Designing a nanobody against a phage GrxC glutaredoxin

The target is GrxC, a glutaredoxin-family protein from an uncultured Caudovirales phage.

Target sequence, possibly one domain of the protein: MIEVYGKDGCNYCTLAQKLLDEKKISYDYIKLGVDITSEEFKEKFPGQKTVPVIVAHGMKVGGYTELVDYIEETSGGYGEQQL

Starting nanobody, numbered sequentially along the chain: QVQLVESGGGSVQAGGSLRLSCAASGNTSKVSNLGWFRQAPGKEREGVAALWLGDGGSYYADSVKGRFTVSLDNAKNTVYLQMNSLKPEDTALYYCAALEFSRDKDSNRNHLTFYWGQGTQVTVSA

All structures and binding outcomes here are computed predictions, not measurements.

Step 1. What does H111→E do in the nanobody's CDR3, where the histidine only grazes the target's E73? The edit comes out far behind the starting design in the prediction and is dropped. No reliable bound arrangement emerges. A likely reason is repulsion between the new carboxylate and an acidic target helix carrying D69, E72 and E73.

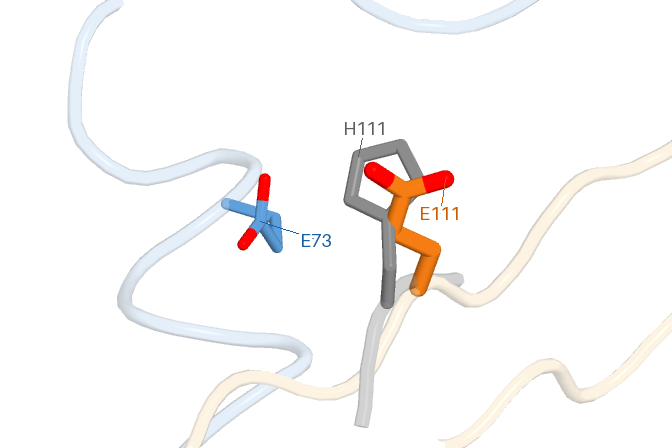
H111→E beside target E73, with the old side chain gray, the new one orange and target residues blue. Throughout, dashed lines are the polar contacts of just the one model drawn; the discussion ignores those that don't recur across predictions.

Step 2. The binder's L112, also in CDR3, rests against target D69, Y70 and E73. How does L112→Y fare? It comes out ahead in the prediction and becomes the best design so far. The tyrosine lies against target V61 and Y70 and hydrogen-bonds to the V61 backbone, while its own backbone bonds to E73. Binder L99, N110 and H111 gain contacts, though F101 loses its contacts and R45 loses a hydrogen bond. The longer aromatic side chain probably helps by reaching from the target's helix to the neighboring strand.

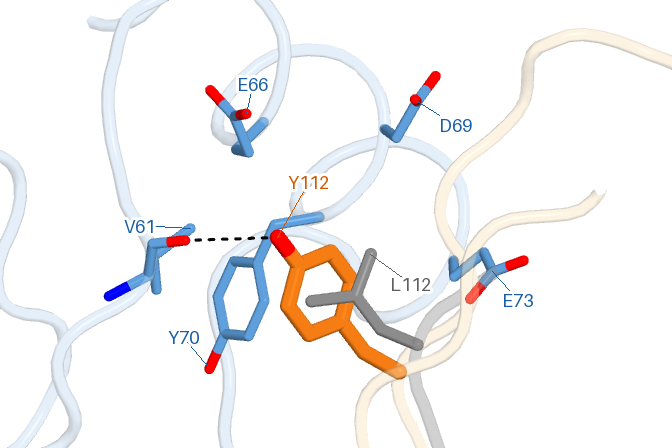
L112→Y with target V61, E66, D69, Y70 and E73.

Step 3. The binder's N110, in CDR3, sits against target D69 and hydrogen-bonds to it through both side chain and backbone. What follows from N110→R? The prediction puts it behind the best design so far, so asparagine stays. Arginine keeps the backbone bond and forms a salt bridge with target E66, but the side-chain hydrogen bond to D69 goes, as does the contact between binder Y112 and target V61. The new charge pair apparently does not repay those losses.

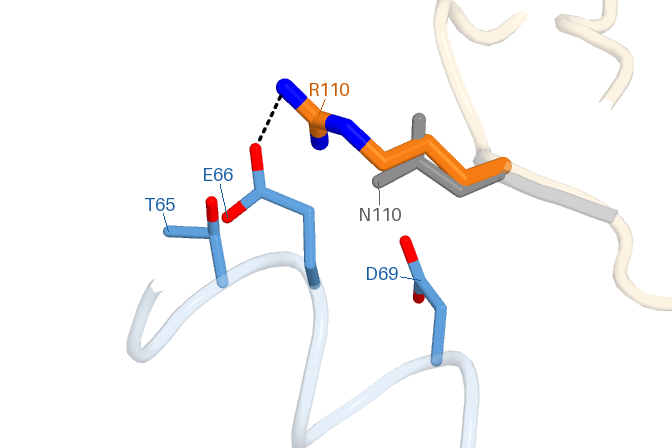
N110→R with target T65, E66 and D69.

Step 4. What happens with Y112→R, replacing the binder ring that meets target V61 and Y70, in a residue hydrogen-bonded to V61 and E73? This design falls far behind in the prediction and is discarded. The complex cannot be modelled with confidence. Despite the acidic residues nearby, this spot seems to need a side chain that can cover nonpolar surface.

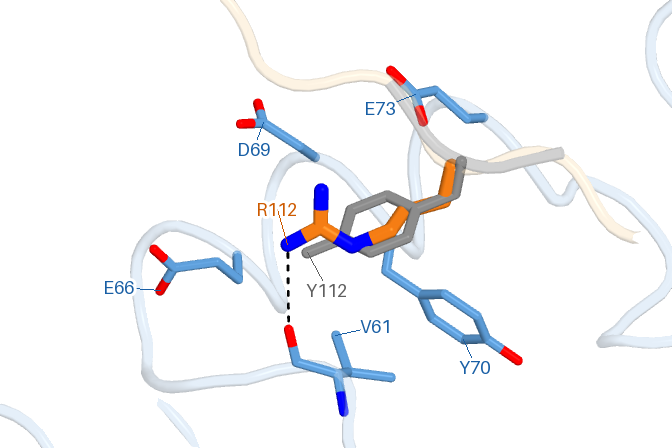
Y112→R with target V61, E66, D69, Y70 and E73.

Step 5. The binder's F114, in CDR3, nestles against target M59, Y70 and Y78. Where does F114→M leave the design? It comes out behind in the prediction, and phenylalanine is retained. Methionine still reaches M59 and Y78 but misses Y70, while binder D55 picks up target G47. A flexible chain probably fills this partly aromatic patch less well than a flat ring.

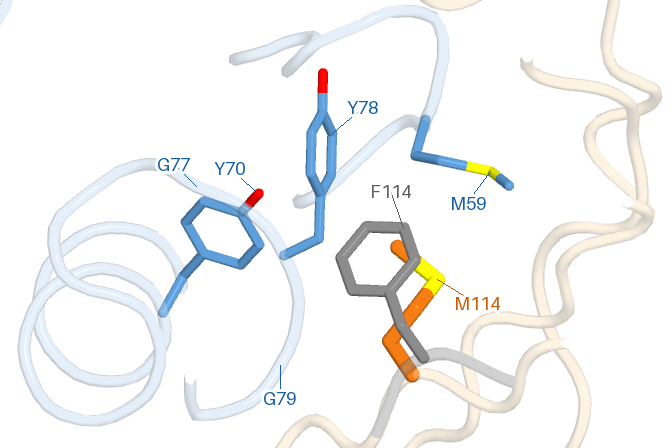
F114→M with target M59, Y70, G77, Y78 and G79.

Step 6. What is the effect of R109→K, at a CDR3 residue that forms a salt bridge with target E72? The two designs finish about level in the prediction, and the edit is not adopted. Lysine makes the same salt bridge, which suggests that either positive side chain serves.

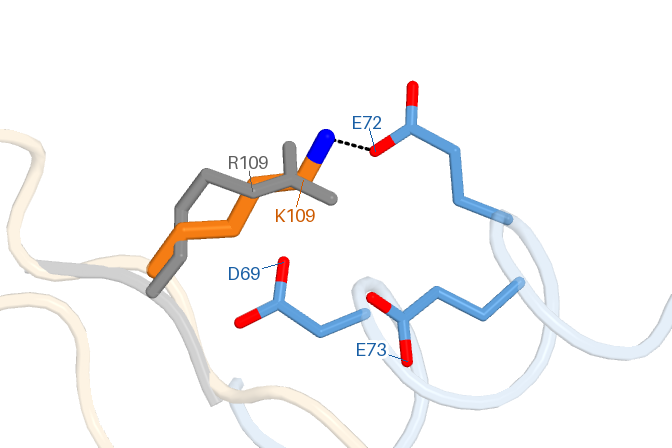
R109→K with target D69, E72 and E73.

Step 7. In CDR2, the binder's G56 just brushes target P46. How does G56→D compare? It trails the best design so far in the prediction and is set aside. The aspartate likewise only brushes P46, and binder D55 gains a salt bridge with target K60. These contacts do not explain the setback, though the loop may depend on glycine's flexibility.

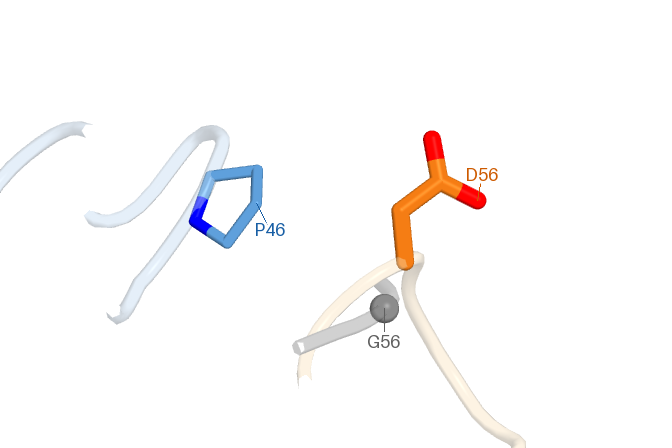
G56→D with target P46.

Step 8. The binder's G35, at the edge of CDR1, makes slight contact with target M59. What comes of G35→L? The prediction places it far behind, so glycine remains. Leucine does press against M59, but binder F37 loses that same partner, and binder Y112 loses its contact and hydrogen bond with target V61 while gaining D69. The added bulk probably crowds an already occupied space.

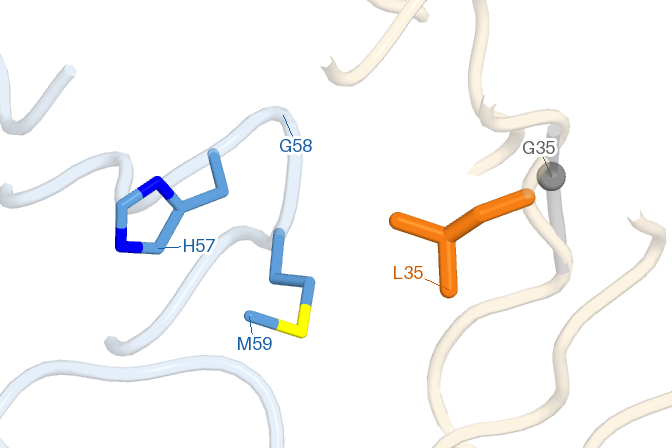
G35→L with target H57, G58 and M59.

Step 9. How does the design respond to N33→H in CDR1, where asparagine lies against target M59 and hydrogen-bonds to the backbone of K60? It ends up far behind in the prediction, and the edit is rejected. No dependable binding geometry is found. The bulkier histidine may be unable to reproduce asparagine's close approach to the target strand.

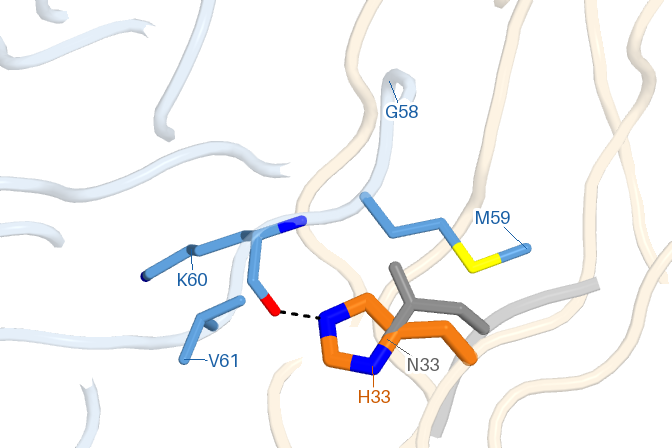
N33→H with target G58, M59, K60 and V61.

Step 10. Binder D55 skims target P46 and G47, N110 hydrogen-bonds to D69, and F114 contacts M59, Y70 and Y78. What do D55→T/N110→T/F114→Y do together? The trio comes out far behind in the prediction, and none is kept. The nanobody has no well-defined placement on the target. Disturbed bonding to D69 or an extra hydroxyl in the nonpolar patch could contribute, but no single edit can be blamed.

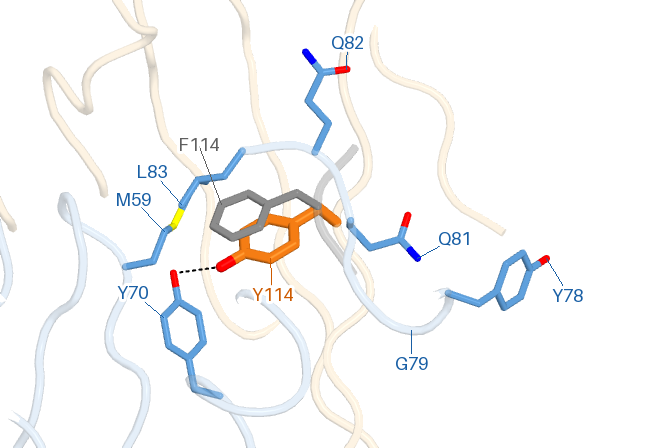
F114→Y with target M59, Y70, Y78, G79, Q81, Q82 and L83.

Step 11. What about F114→V, at the binder ring that touches target M59, Y70 and Y78? In the prediction it lands behind the best design so far, which stays unchanged. Valine makes no consistent contact with the target, and binder L99 loses M59. It is nonpolar but probably too short to reach the patch.

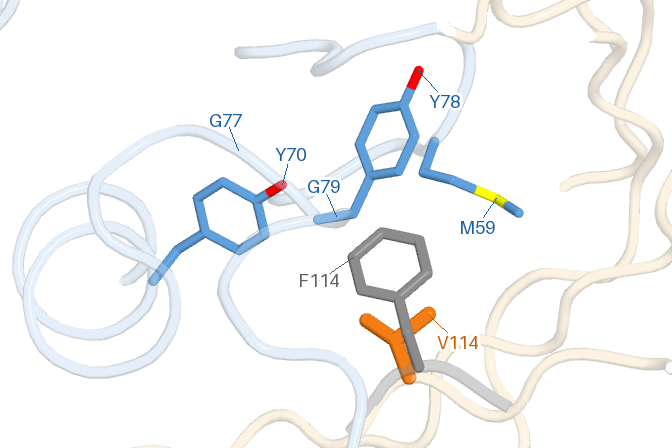
F114→V with target M59, Y70, G77, Y78 and G79.

Step 12. How does F114→K fare, in place of that same ring against target M59, Y70 and Y78? The design drops far behind in the prediction and is not carried forward. Lysine instead meets target T74 and L83, hydrogen-bonding to the L83 backbone. Binder R45, L99 and Y112 lose their contacts with target Y78, M59 and V61, respectively. The charged chain seems to avoid the nonpolar patch and unsettle its surroundings.

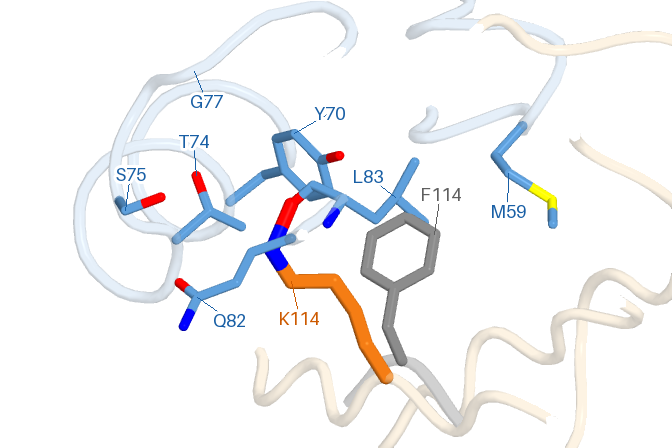
F114→K with target M59, Y70, T74, S75, G77, Q82 and L83.

Step 13. In CDR2, binder W52 contacts target K44, F45, V55 and K60 and hydrogen-bonds to the G58 backbone, while D55 skims P46 and G47. F101, in CDR3, now has no regular partner. What results from W52→F/D55→E/F101→V? The combination comes out ahead in the prediction, and all three edits enter the best design so far. F52 keeps only target F45 and K60, E55 lightly touches P46, G47 and Q48, and V101 stays off the target. Binder R109 and Y112 gain contact with target D69, but N110 loses its side-chain bond to D69 and Y112 its bond to V61. The contacts offer no clear explanation, and the credit cannot be divided among the edits.

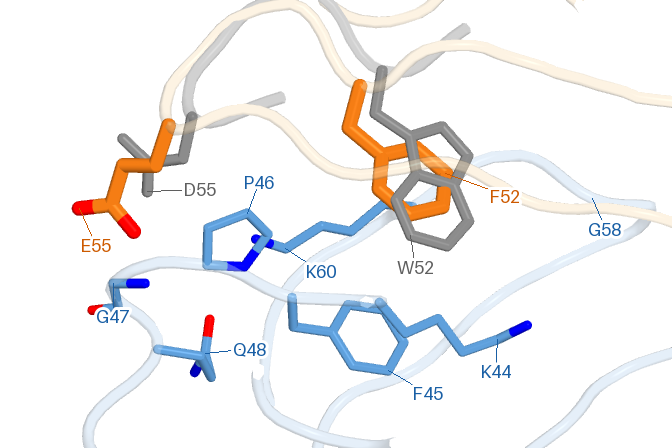
W52→F/D55→E with target K44, F45, P46, G47, Q48, G58 and K60.

Step 14. Binder G35 grazes target M59, G57 in CDR2 grazes E43, K44 and P46, and N110 rests on D69 with a backbone hydrogen bond. Where do G35→S/G57→E/N110→Q lead? They put the design far behind in the prediction and are all dropped. The modelled binding position is too uncertain to interpret. Either glycine site may lack room, or the glutamate may repel target E43, but these possibilities cannot be separated.

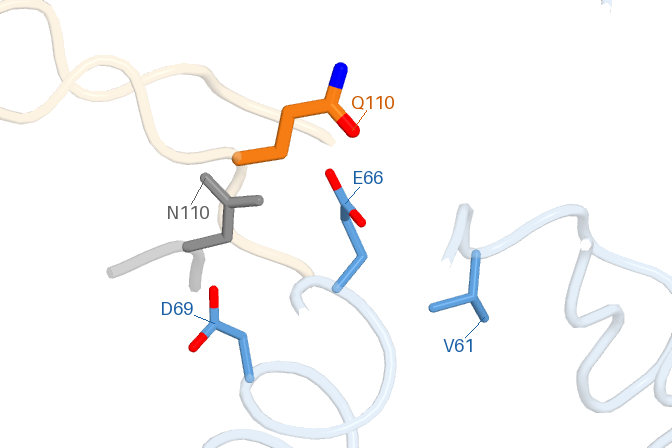
N110→Q with target V61, E66 and D69.

Step 15. The binder's Y112 now lies against target V61, D69 and Y70, with its backbone bonded to E73. What does Y112→T bring? It comes out far behind in the prediction, so tyrosine stays. Threonine holds on to Y70 and the E73 bond but loses V61 and D69, and binder F114 loses target Y70. New hydrogen bonds from binder R45 and N110 do not compensate. As with leucine and arginine, the result suggests that the broad ring suits this site best.

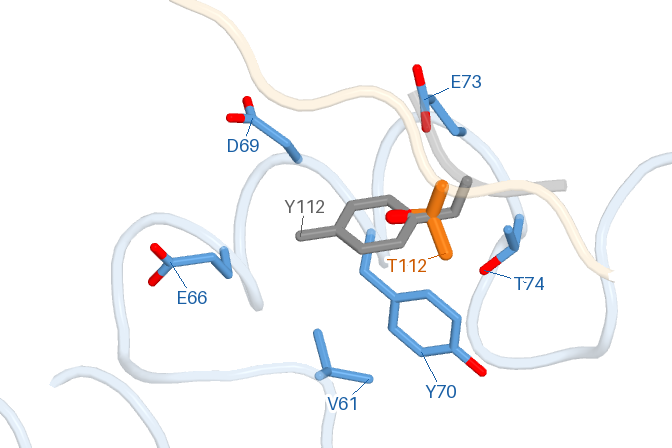
Y112→T with target V61, E66, D69, Y70, E73 and T74.

Step 16. Binder T28 and K105 have no lasting target contacts, while N110 rests on target D69 and bonds to it through the backbone. How does T28→L/K105→A/N110→R compare? The prediction is roughly a tie, and the best design so far is kept. L28 and A105 remain off the target. R110 keeps the backbone bond and forms salt bridges with E66 and D69, but binder R109 loses D69 and Y112 loses its bond to E73. Arginine again seems to trade contacts, although the accompanying edits obscure its own effect.

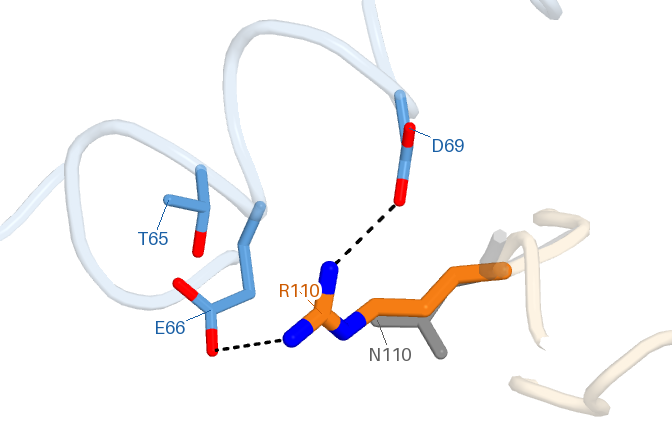
N110→R with target T65, E66 and D69.

Step 17. What happens with G57→P, where the binder's glycine lightly touches target E43, K44 and P46? The edit leaves the design far behind in the prediction and is discarded. No trustworthy model of the complex results. Proline restricts the backbone and may prevent a CDR2 shape that glycine allows.

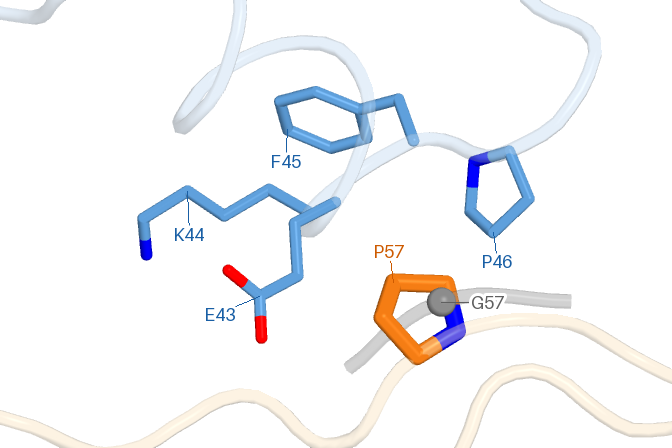
G57→P with target E43, K44, F45 and P46.

Step 18. The binder's T113, in CDR3, makes no stable contact with the target. What does T113→I change? The design is neither clearly ahead nor behind in the prediction, and threonine is retained. Isoleucine only brushes target Q81, so the position probably contributes little to the interface.

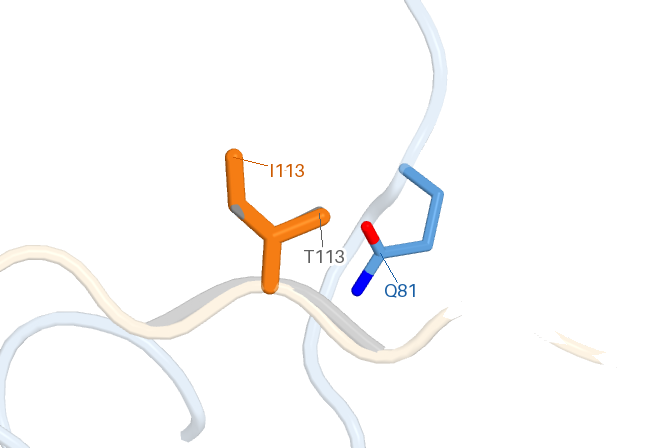
T113→I with target Q81.

The overall best design is the one from step 13, carrying W52→F/D55→E/F101→V/L112→Y. It comes out far ahead of the starting nanobody in the prediction, with a confidently modelled interface.

Its sequence: QVQLVESGGGSVQAGGSLRLSCAASGNTSKVSNLGWFRQAPGKEREGVAALFLGEGGSYYADSVKGRFTVSLDNAKNTVYLQMNSLKPEDTALYYCAALEVSRDKDSNRNHYTFYWGQGTQVTVSA

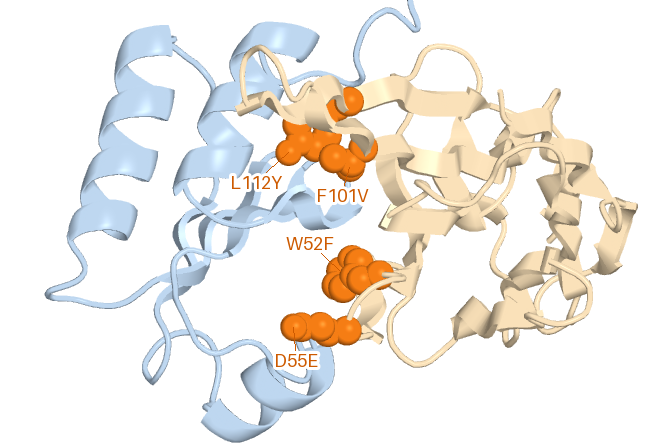
The whole final complex, with the target pale blue, the binder pale orange and side chains that differ from the start as orange spheres.

Against this target, the predictions favor aromatic coverage of M59, V61, Y70 and Y78. Tyrosine at binder position 112 and phenylalanine at 114 beat every alternative tried, and shorter or charged side chains there are best avoided. Binder F37, R45, L99 and W116 complete the contacts around this patch, though they were never varied.

Along the target's strand, the predictions favor asparagine at binder position 33, bonded to the K60 backbone, and glycine at 35, leaving room around M59. In CDR2, phenylalanine at 52 lies against target F45 and K60, although its benefit was never isolated. The glycines at 56 and 57 are best left alone.

At the target's acidic helix, the predictions favor binder N110 against D69 and H111 hydrogen-bonded to E73, with arginine or lysine at 109. Glutamate at 111 should be avoided, and the extra salt bridges from arginine at 110 bring no predicted gain. A new contact is a poor bargain when it disturbs the fit around the two CDR3 rings.